Client: The target is an RNase III domain-containing protein from Aspergillus.

Target sequence: MAMSHMSLDERAESVEDIIYYDFTNRAILYEALGSAGALAMPGLAYRSDGNKDLAQIGDAVLRLILVMDGYEAKAGRGYINQVVSSVGSNPHLAQTGSKAGLENLILINPSQASVSPGVMAQTVEAILGAVYLDSGMDVQAVRAVMAILNLGWPV

Starting binder: RRYREARRALEAEALRAFREAYREYKEERAGVSGPEERRRLRRQLRAALLRAFRRYYRVRIDILREARAEDRREARR

Co-folded model of the target and the binder:
Amino acid sequence: MAMSHMSLDERAESVEDIIYYDFTNRAILYEALGSAGALAMPGLAYRSDGNKDLAQIGDAVLRLILVMDGYEAKAGRGYINQVVSSVGSNPHLAQTGSKAGLENLILINPSQASVSPGVMAQTVEAILGAVYLDSGMDVQAVRAVMAILNLGWPV
Amino acid sequence: RRYREARRALEAEALRAFREAYREYKEERAGVSGPEERRRLRRQLRAALLRAFRRYYRVRIDILREARAEDRREARR
Repeated sequence: MAMSHMSLDERAESVEDIIYYDFTNRAILYEALGSAGALAMPGLAYRSDGNKDLAQIGDAVLRLILVMDGYEAKAGRGYINQVVSSVGSNPHLAQTGSKAGLENLILINPSQASVSPGVMAQTVEAILGAVYLDSGMDVQAVRAVMAILNLGWPV
Repeated sequence: RRYREARRALEAEALRAFREAYREYKEERAGVSGPEERRRLRRQLRAALLRAFRRYYRVRIDILREARAEDRREARR
């Protein structure tokens, strides 16, 4: 039995307030908050890999947005690649999620004492993937969430 | 020059507009009980965020272009 002081709905509400995005289908946000090994809860089906599929989508959209903005700014391919690598790195994504206050909102494997940097980074990406899908594949919605999280080009 | 500071101020204003639109949505949502009205408000929120984001996007691209120009000047020494 999951022992949590916060329900999935309370966790989702908190994430929505952090990213200023209100989900049409909250079930996809519940999926984004369930890391690998997290126990099933009402509203969250068990996934052995947790949110990894959403994270893969979020990673792709994040990279697309960084490349598109660099293209618009005429930043040069080499520099764009450097920015994509650094902004999309696990350490940077984990820092972003921690600064945003996500650590108490993520469902983790009961055998773990806390949210690891890897889990945090993956969850940030999964949230971006969830926004992308819930918005109807709206790149501008994801770009807005990135701006709120101060996640993006370093300037 | 001082264009970087002015652009940062515009960026901050655009982000404040994001936050204000969301806050207004939350207040209006609190009085709504039906799913149809909730969807209508959500569409309004997304339109407002897209409007604010267009302004923010322009500002951020300008800042990025300026930062890149500074990096090129530095590299030339």

Consultant: The structures and binding effects here are computed predictions that would take experiments to confirm.

Client: With the starting binder as the reference, what does Y22H+Y56L+Y57K+L64W do?

Consultant: It ranks far lower, with no reliable placement on the target. In the reference, Tyr22 on binder helix 1 hydrogen-bonds to target Asp17 and the Glu16 backbone. On helix 2, Tyr56 and Tyr57 rest against target Ala147 and Arg143, and Leu64 against Ala73, Trp153 and Val155. Histidine may fall short of those bonds and tryptophan may be too bulky, but their effects can't be separated.

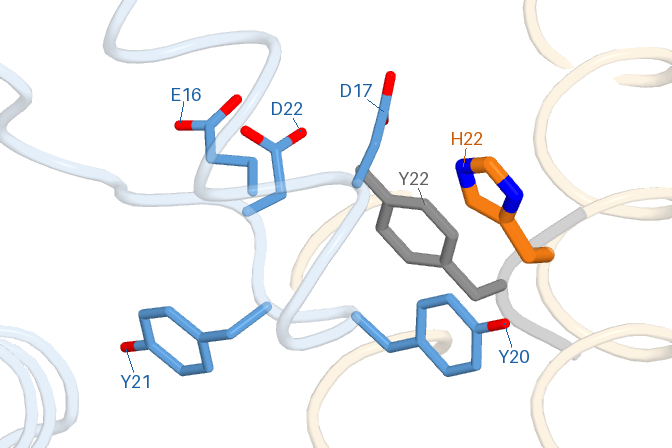
Y22H overlaid on the reference pose near target Glu16, Asp17 and Tyr20, with the old side chain gray, the new one orange and target residues blue. Throughout, dashed lines are the polar contacts of just the one model drawn; the text follows the consensus of the predictions, so the two can differ.

Client: What about F53W+Y57R+R60D+R68A, all on helix 2?

Consultant: It ranks about level, so the reference stays. Binder Trp53 keeps target Arg143 but loses Gln140 and Ala144, while Arg57 leaves Arg143 for a hydrogen bond to the Asp69 backbone. Binder positions 60 and 68 give up their bonds to the Trp153 and Ala75 backbones, which suggests these are dispensable or compensated here.

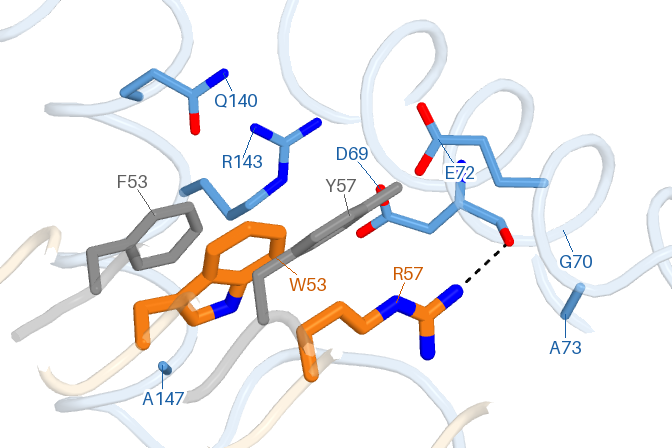
F53W+Y57R near target Asp69, Gln140 and Arg143.

Client: And G34S+R42D+I63V+A75R?

Consultant: That ranks much lower, and its binding mode is uncertain. Binder Gly34, in the loop, and Ala75 had no lasting contacts, while Ile63 touched target Val155. Arg42 on helix 2 formed a salt bridge with target Asp22, so an aspartate there plausibly replaces attraction with repulsion.

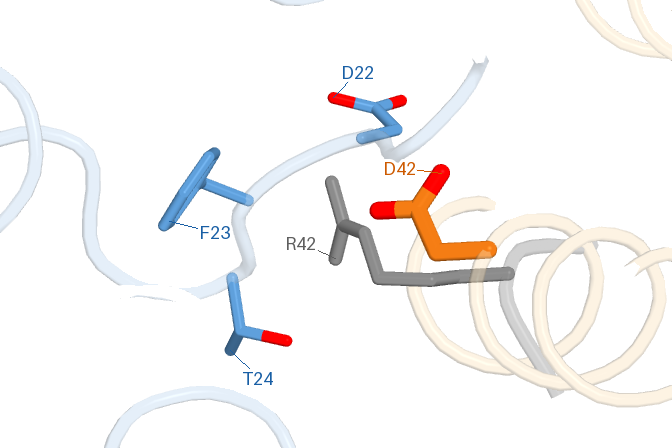
R42D overlaid on the reference pose, beside target Asp22, Phe23 and Thr24.

Client: How does the round with R29K+F53T+Y57H+R68I go?

Consultant: It ranks far higher and becomes the reference. Binder His57 still lies against target Arg143 and adds a hydrogen bond to Glu72. Ile68 trades arginine's backbone bond and Tyr79 contact for packing against target Ala73 and Ala75, a natural match for a nonpolar side chain. The smaller Thr53 retains target Ala144. Lys29 loses the salt bridges to target Glu13 and Asp22, but also a close approach to the like-charged target Arg26. Any of these could contribute.

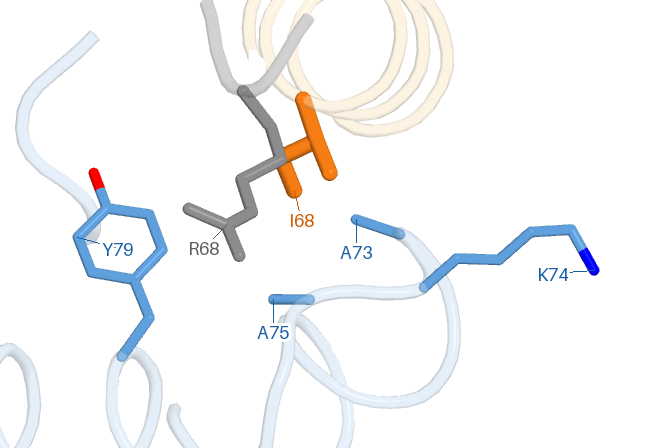
R68I beside target Ala73, Ala75 and Tyr79.

Client: Carrying those four forward, what happens with R7L+Y22M+K26E+I68L?

Consultant: The design ranks far lower, and no dependable pose emerges. Methionine lacks the hydroxyl that binder Tyr22 used for hydrogen bonding, and Glu26 puts an acid where lysine paired with target Glu13 and Asp17. Both seem ill suited to this acidic patch, though binder Arg7's contact with target Val155 and Ile68's packing may also suffer.

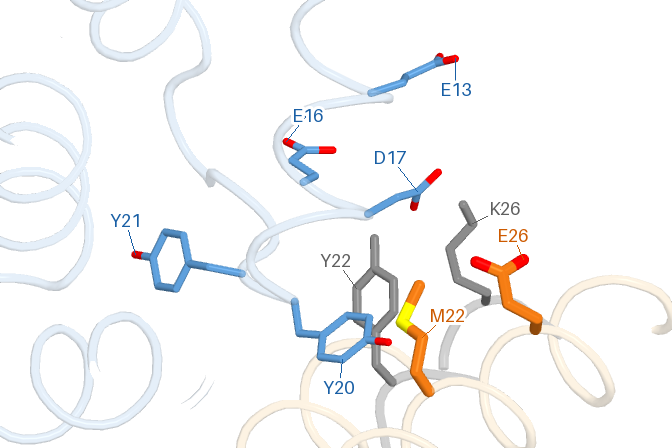
Y22M+K26E with target Glu13, Glu16, Asp17 and Tyr20.

Client: What comes of F18L+K26F+I61M+R72S?

Consultant: A much lower rank. On binder helix 1, Phe18 spanned target Tyr20, Ala144, Ala147 and Ile148, whereas leucine reaches only Ile148. Phe26 cannot form lysine's salt bridges, Met61 loses target Ala73, and Ser72 drops a bond to the target's Lys74 backbone. A new salt bridge from binder Arg65 to target Glu72 apparently cannot cover these losses.

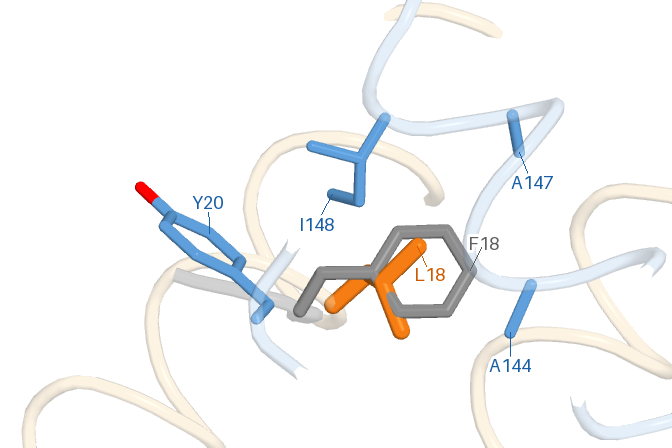
F18L with target Tyr20, Ala144, Ala147 and Ile148.

Client: And R7M+Y22I+R46P+I68L?

Consultant: This ranks far below the reference, without a trustworthy pose. Binder Arg46 hydrogen-bonded to target Tyr21, Thr24 and the Asp22 backbone, and paired with Asp134. Proline offers none of that and may distort helix 2. Isoleucine also cannot supply binder Tyr22's hydrogen bonds, so the cause may be shared.

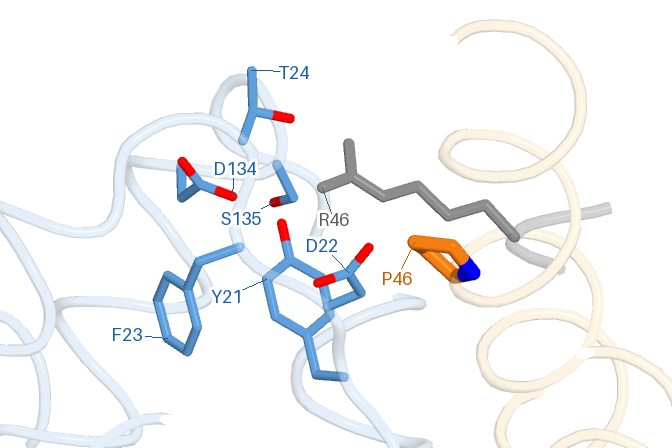
R46P overlaid on the reference pose, near target Tyr21, Thr24 and Asp134.

Client: How does F18Y+K26R+R42Q+R72Q fare?

Consultant: It ranks far lower, and the binder shifts. Its Tyr18 holds only target Ile148, perhaps because a hydroxyl fits poorly in that nonpolar patch. Binder Arg26 merely grazes target Asp17, Gln42 loses the Asp22 salt bridge, and Gln72 loses the Lys74 backbone. Salt bridges form elsewhere, including binder Lys29 to target Asp22, without rescuing the design.

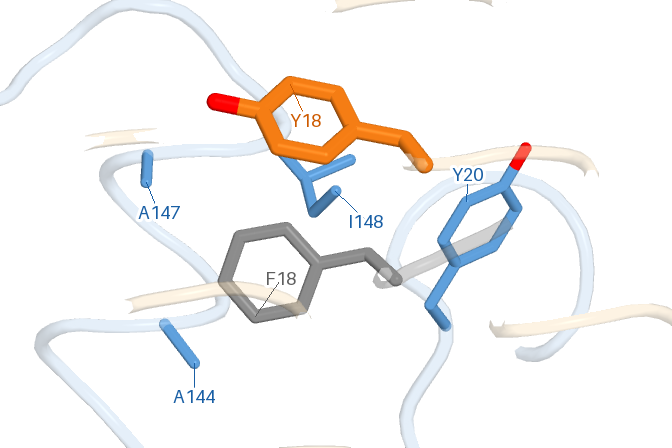
F18Y with target Tyr20, Ala144, Ala147 and Ile148.

Client: What about R19Q+L50I+R60N+R65L?

Consultant: The binder ranks much lower and sits in a different pose. Its Arg60 and Arg65 bonded to the backbones of target Trp153 and Glu72; Asn60 only brushes Val155, and Leu65 has no stable partner. Binder Gln19 leaves target Tyr20, while Ile50 moves from Gln140 to Tyr20. Losing the long hydrogen-bond donors may help unseat helix 2.

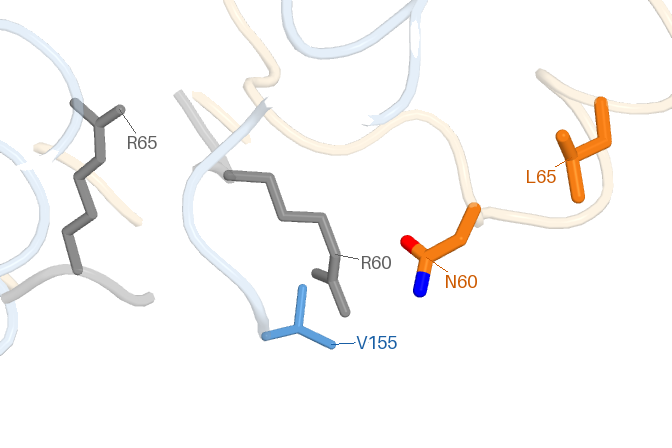
R60N+R65L near target Val155, with the old binder overlaid on the new pose.

Client: Where does Y22N+R46K+I61H+R72I land?

Consultant: Far lower, with no convincing placement. On the binder, Asn22 is much shorter than tyrosine, and Lys46 keeps arginine's charge but not its branched hydrogen-bonding group. His61 brings polarity where isoleucine packed against target Asp69, Glu72 and Ala73, and the Ile72 side chain cannot bond to the Lys74 backbone. Each is a possible cost.

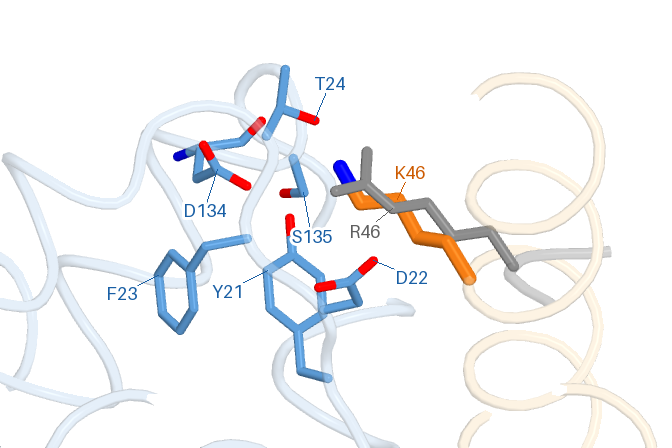
R46K overlaid on the reference pose, near target Tyr21, Thr24 and Asp134.

Client: And the round with L15W+H57Q+R60M+R65L?

Consultant: It ranks far lower too, leaving the new contacts unresolved. Binder Met60 and Leu65 cannot make the arginines' bonds to the target backbone, and Gln57 may not reproduce histidine's bond to target Glu72. Binder Leu15 only skimmed target Ala147 and Ile148, and whether tryptophan fits there is unclear.

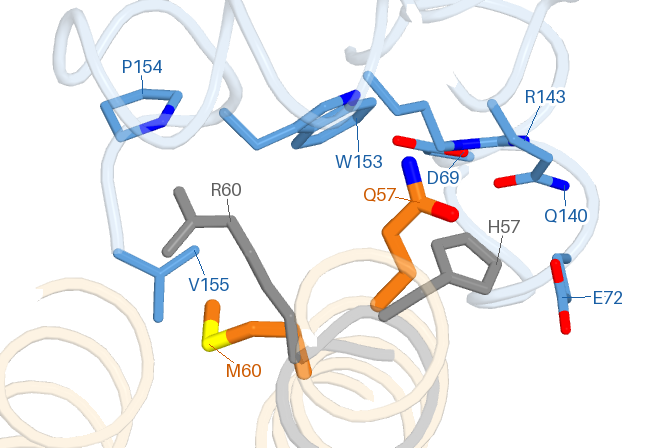
H57Q+R60M overlaid on the reference pose, near target Glu72, Arg143 and Trp153.

Client: What does Y3L+F18L+R38H+R46I do?

Consultant: The rank falls sharply and the pose shifts. Binder Leu18 again reaches only target Ile148. His38 touches target Asp22 without arginine's salt bridge, and Ile46 exchanges its polar network for packing against Gln140 and Ala141. Binder position 3 has no steady contact either way, so the other mutations are likelier causes.

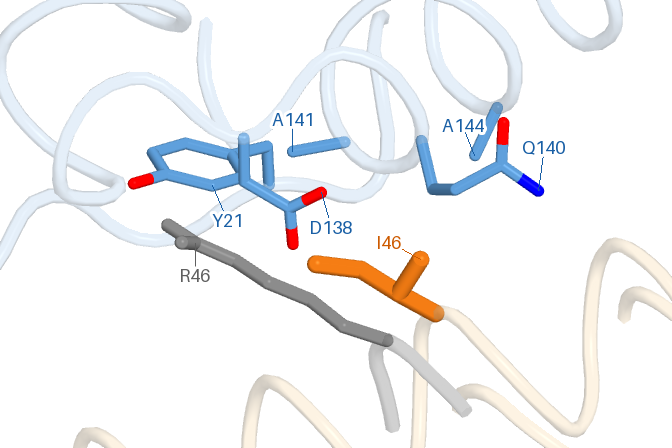
R46I near target Tyr21, Gln140 and Ala141, with the old binder overlaid on the new pose.

Client: How about R7K+Y22L+K26A+H57A?

Consultant: It ranks much lower, also with a displaced pose. Binder Leu22 and Ala26 lose hold of the acidic patch around target Asp17, and Ala57 keeps Arg143 but not the Glu72 bond. Binder Lys7 gains a bond to the target's Val155 backbone, seemingly too little in exchange.

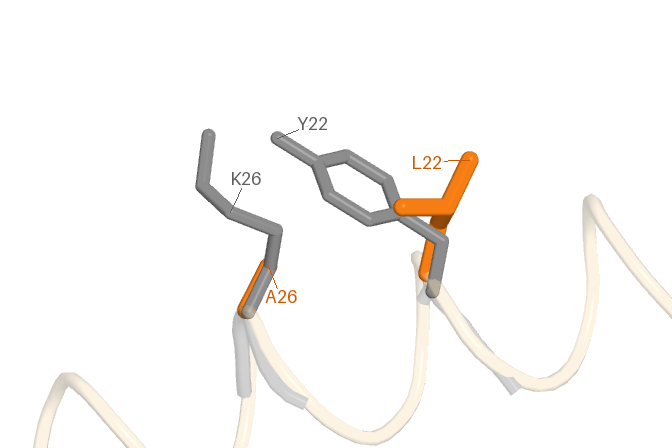
Y22L+K26A, with the old binder overlaid on the new pose and no target residue near enough to draw.

Client: And L15Q+R46Y+L50M+Y56E?

Consultant: The rank is essentially unchanged, and the reference stays. Binder Tyr46 gives up arginine's network but bonds to target Asp138 and rests on Ala141. Gln15 adds hydrogen bonds to target Asn150 and the Ala147 and Ile148 backbones. Met50 keeps target Gln140, while Glu56 loses Ala147. Gains may balance losses, so binder Arg46 is replaceable in at least this combination.

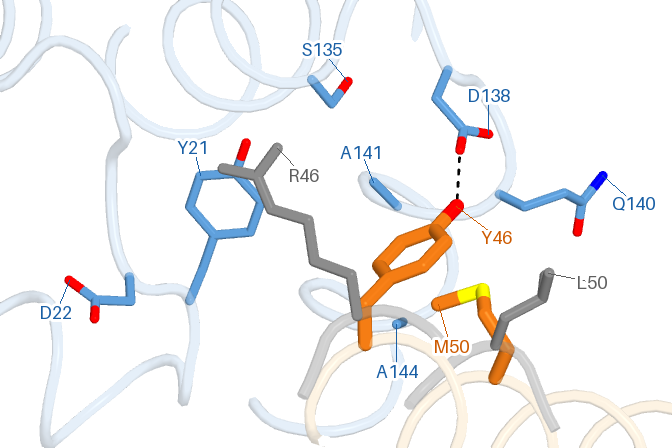
R46Y+L50M near target Asp138, Gln140 and Ala141.

Client: What happens with Y3F+R19D+E20D+Y25F, all on helix 1?

Consultant: This ranks higher and becomes the reference. Binder Asp19 keeps arginine's packing against target Tyr20 and adds a hydrogen bond, plausibly accepting it from the tyrosine hydroxyl. Phe25 loses its bond to target Asp22 but still lies against it. Binder positions 3 and 20 make no steady contacts before or after. Asp19 is a tempting explanation, but it isn't tested alone.

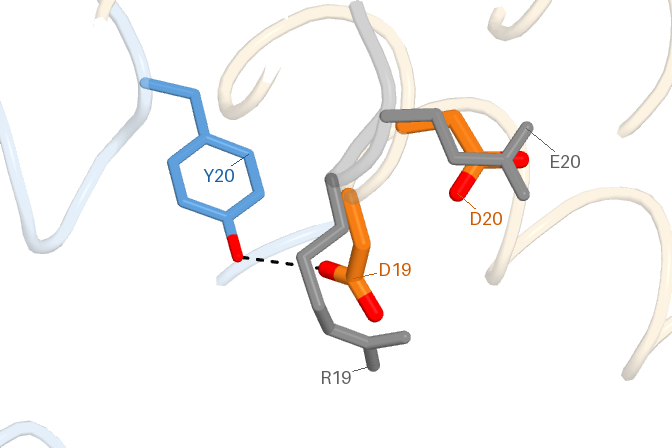
R19D+E20D beside target Tyr20.

Client: From that reference, what does D19R+D20E+R42D+T53F give?

Consultant: It ranks far lower. Binder Phe53 touches target Arg143 and Ala144 just as threonine did, so those contacts explain little. Arg19 loses the hydrogen bond to target Tyr20. Binder Asp42 no longer engages target Asp22, and Arg38 loses its salt bridge there too. Charge repulsion is again plausible, though the mutations aren't separated.

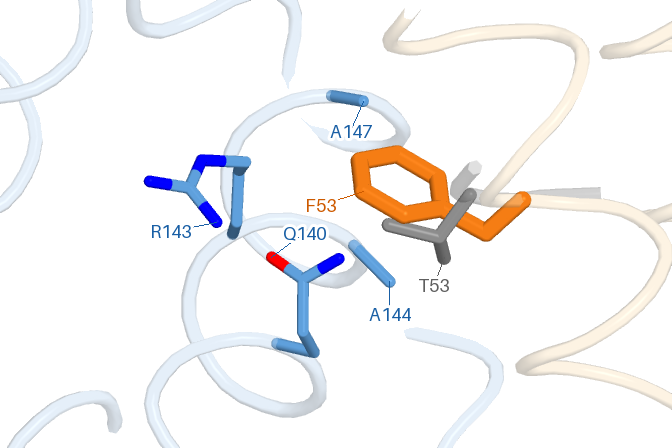
T53F near target Gln140, Arg143 and Ala144.

Client: Which design is best overall?

Consultant: The one combining R29K+F53T+Y57H+R68I with Y3F+R19D+E20D+Y25F. It ranks far higher than the start, with a confidently predicted interface.

Final binder: RRFREARRALEAEALRAFDDAYREFKEEKAGVSGPEERRRLRRQLRAALLRATRRYHRVRIDILREAIAEDRREARR

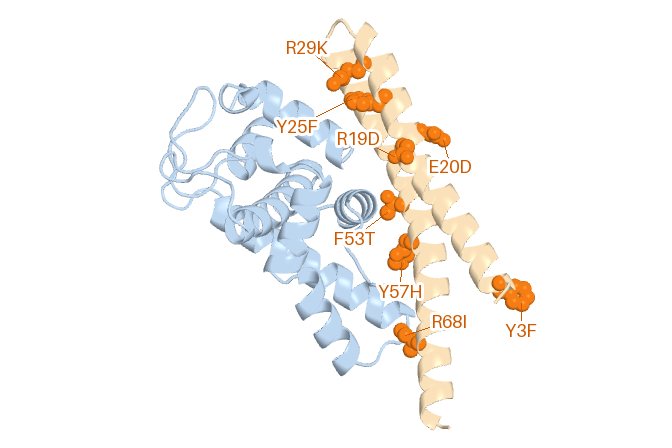
The final complex, with the target pale blue, the binder pale orange and side chains that differ from the start as orange spheres.

Client: So what does this target want from a binder?

Consultant: On helix 1, the predictions favor Phe18 across the patch formed by target Tyr20, Ala144, Ala147 and Ile148, with Tyr22 and Lys26 engaging target Asp17, and Asp19 bonding to target Tyr20. On helix 2, they favor positive hydrogen-bond donors around target Asp22, namely Arg38, Arg42 and Arg46, although tyrosine at 46 is tolerated in one combination.

Farther along, the favored binder has a small Thr53 against target Ala144, His57 bonding to Glu72 and Arg143, and nonpolar Ile61, Leu64 and Ile68 around target Ala73. Its Arg60, Arg65 and Arg72 donate bonds to the target backbone, though one level-ranking design does without Arg60.

The predictions argue against acids at binder positions 26 and 42, proline at 46, and replacing Phe18 or Tyr22, even with similar side chains. Since every round changes several residues, these preferences are inferred from combinations.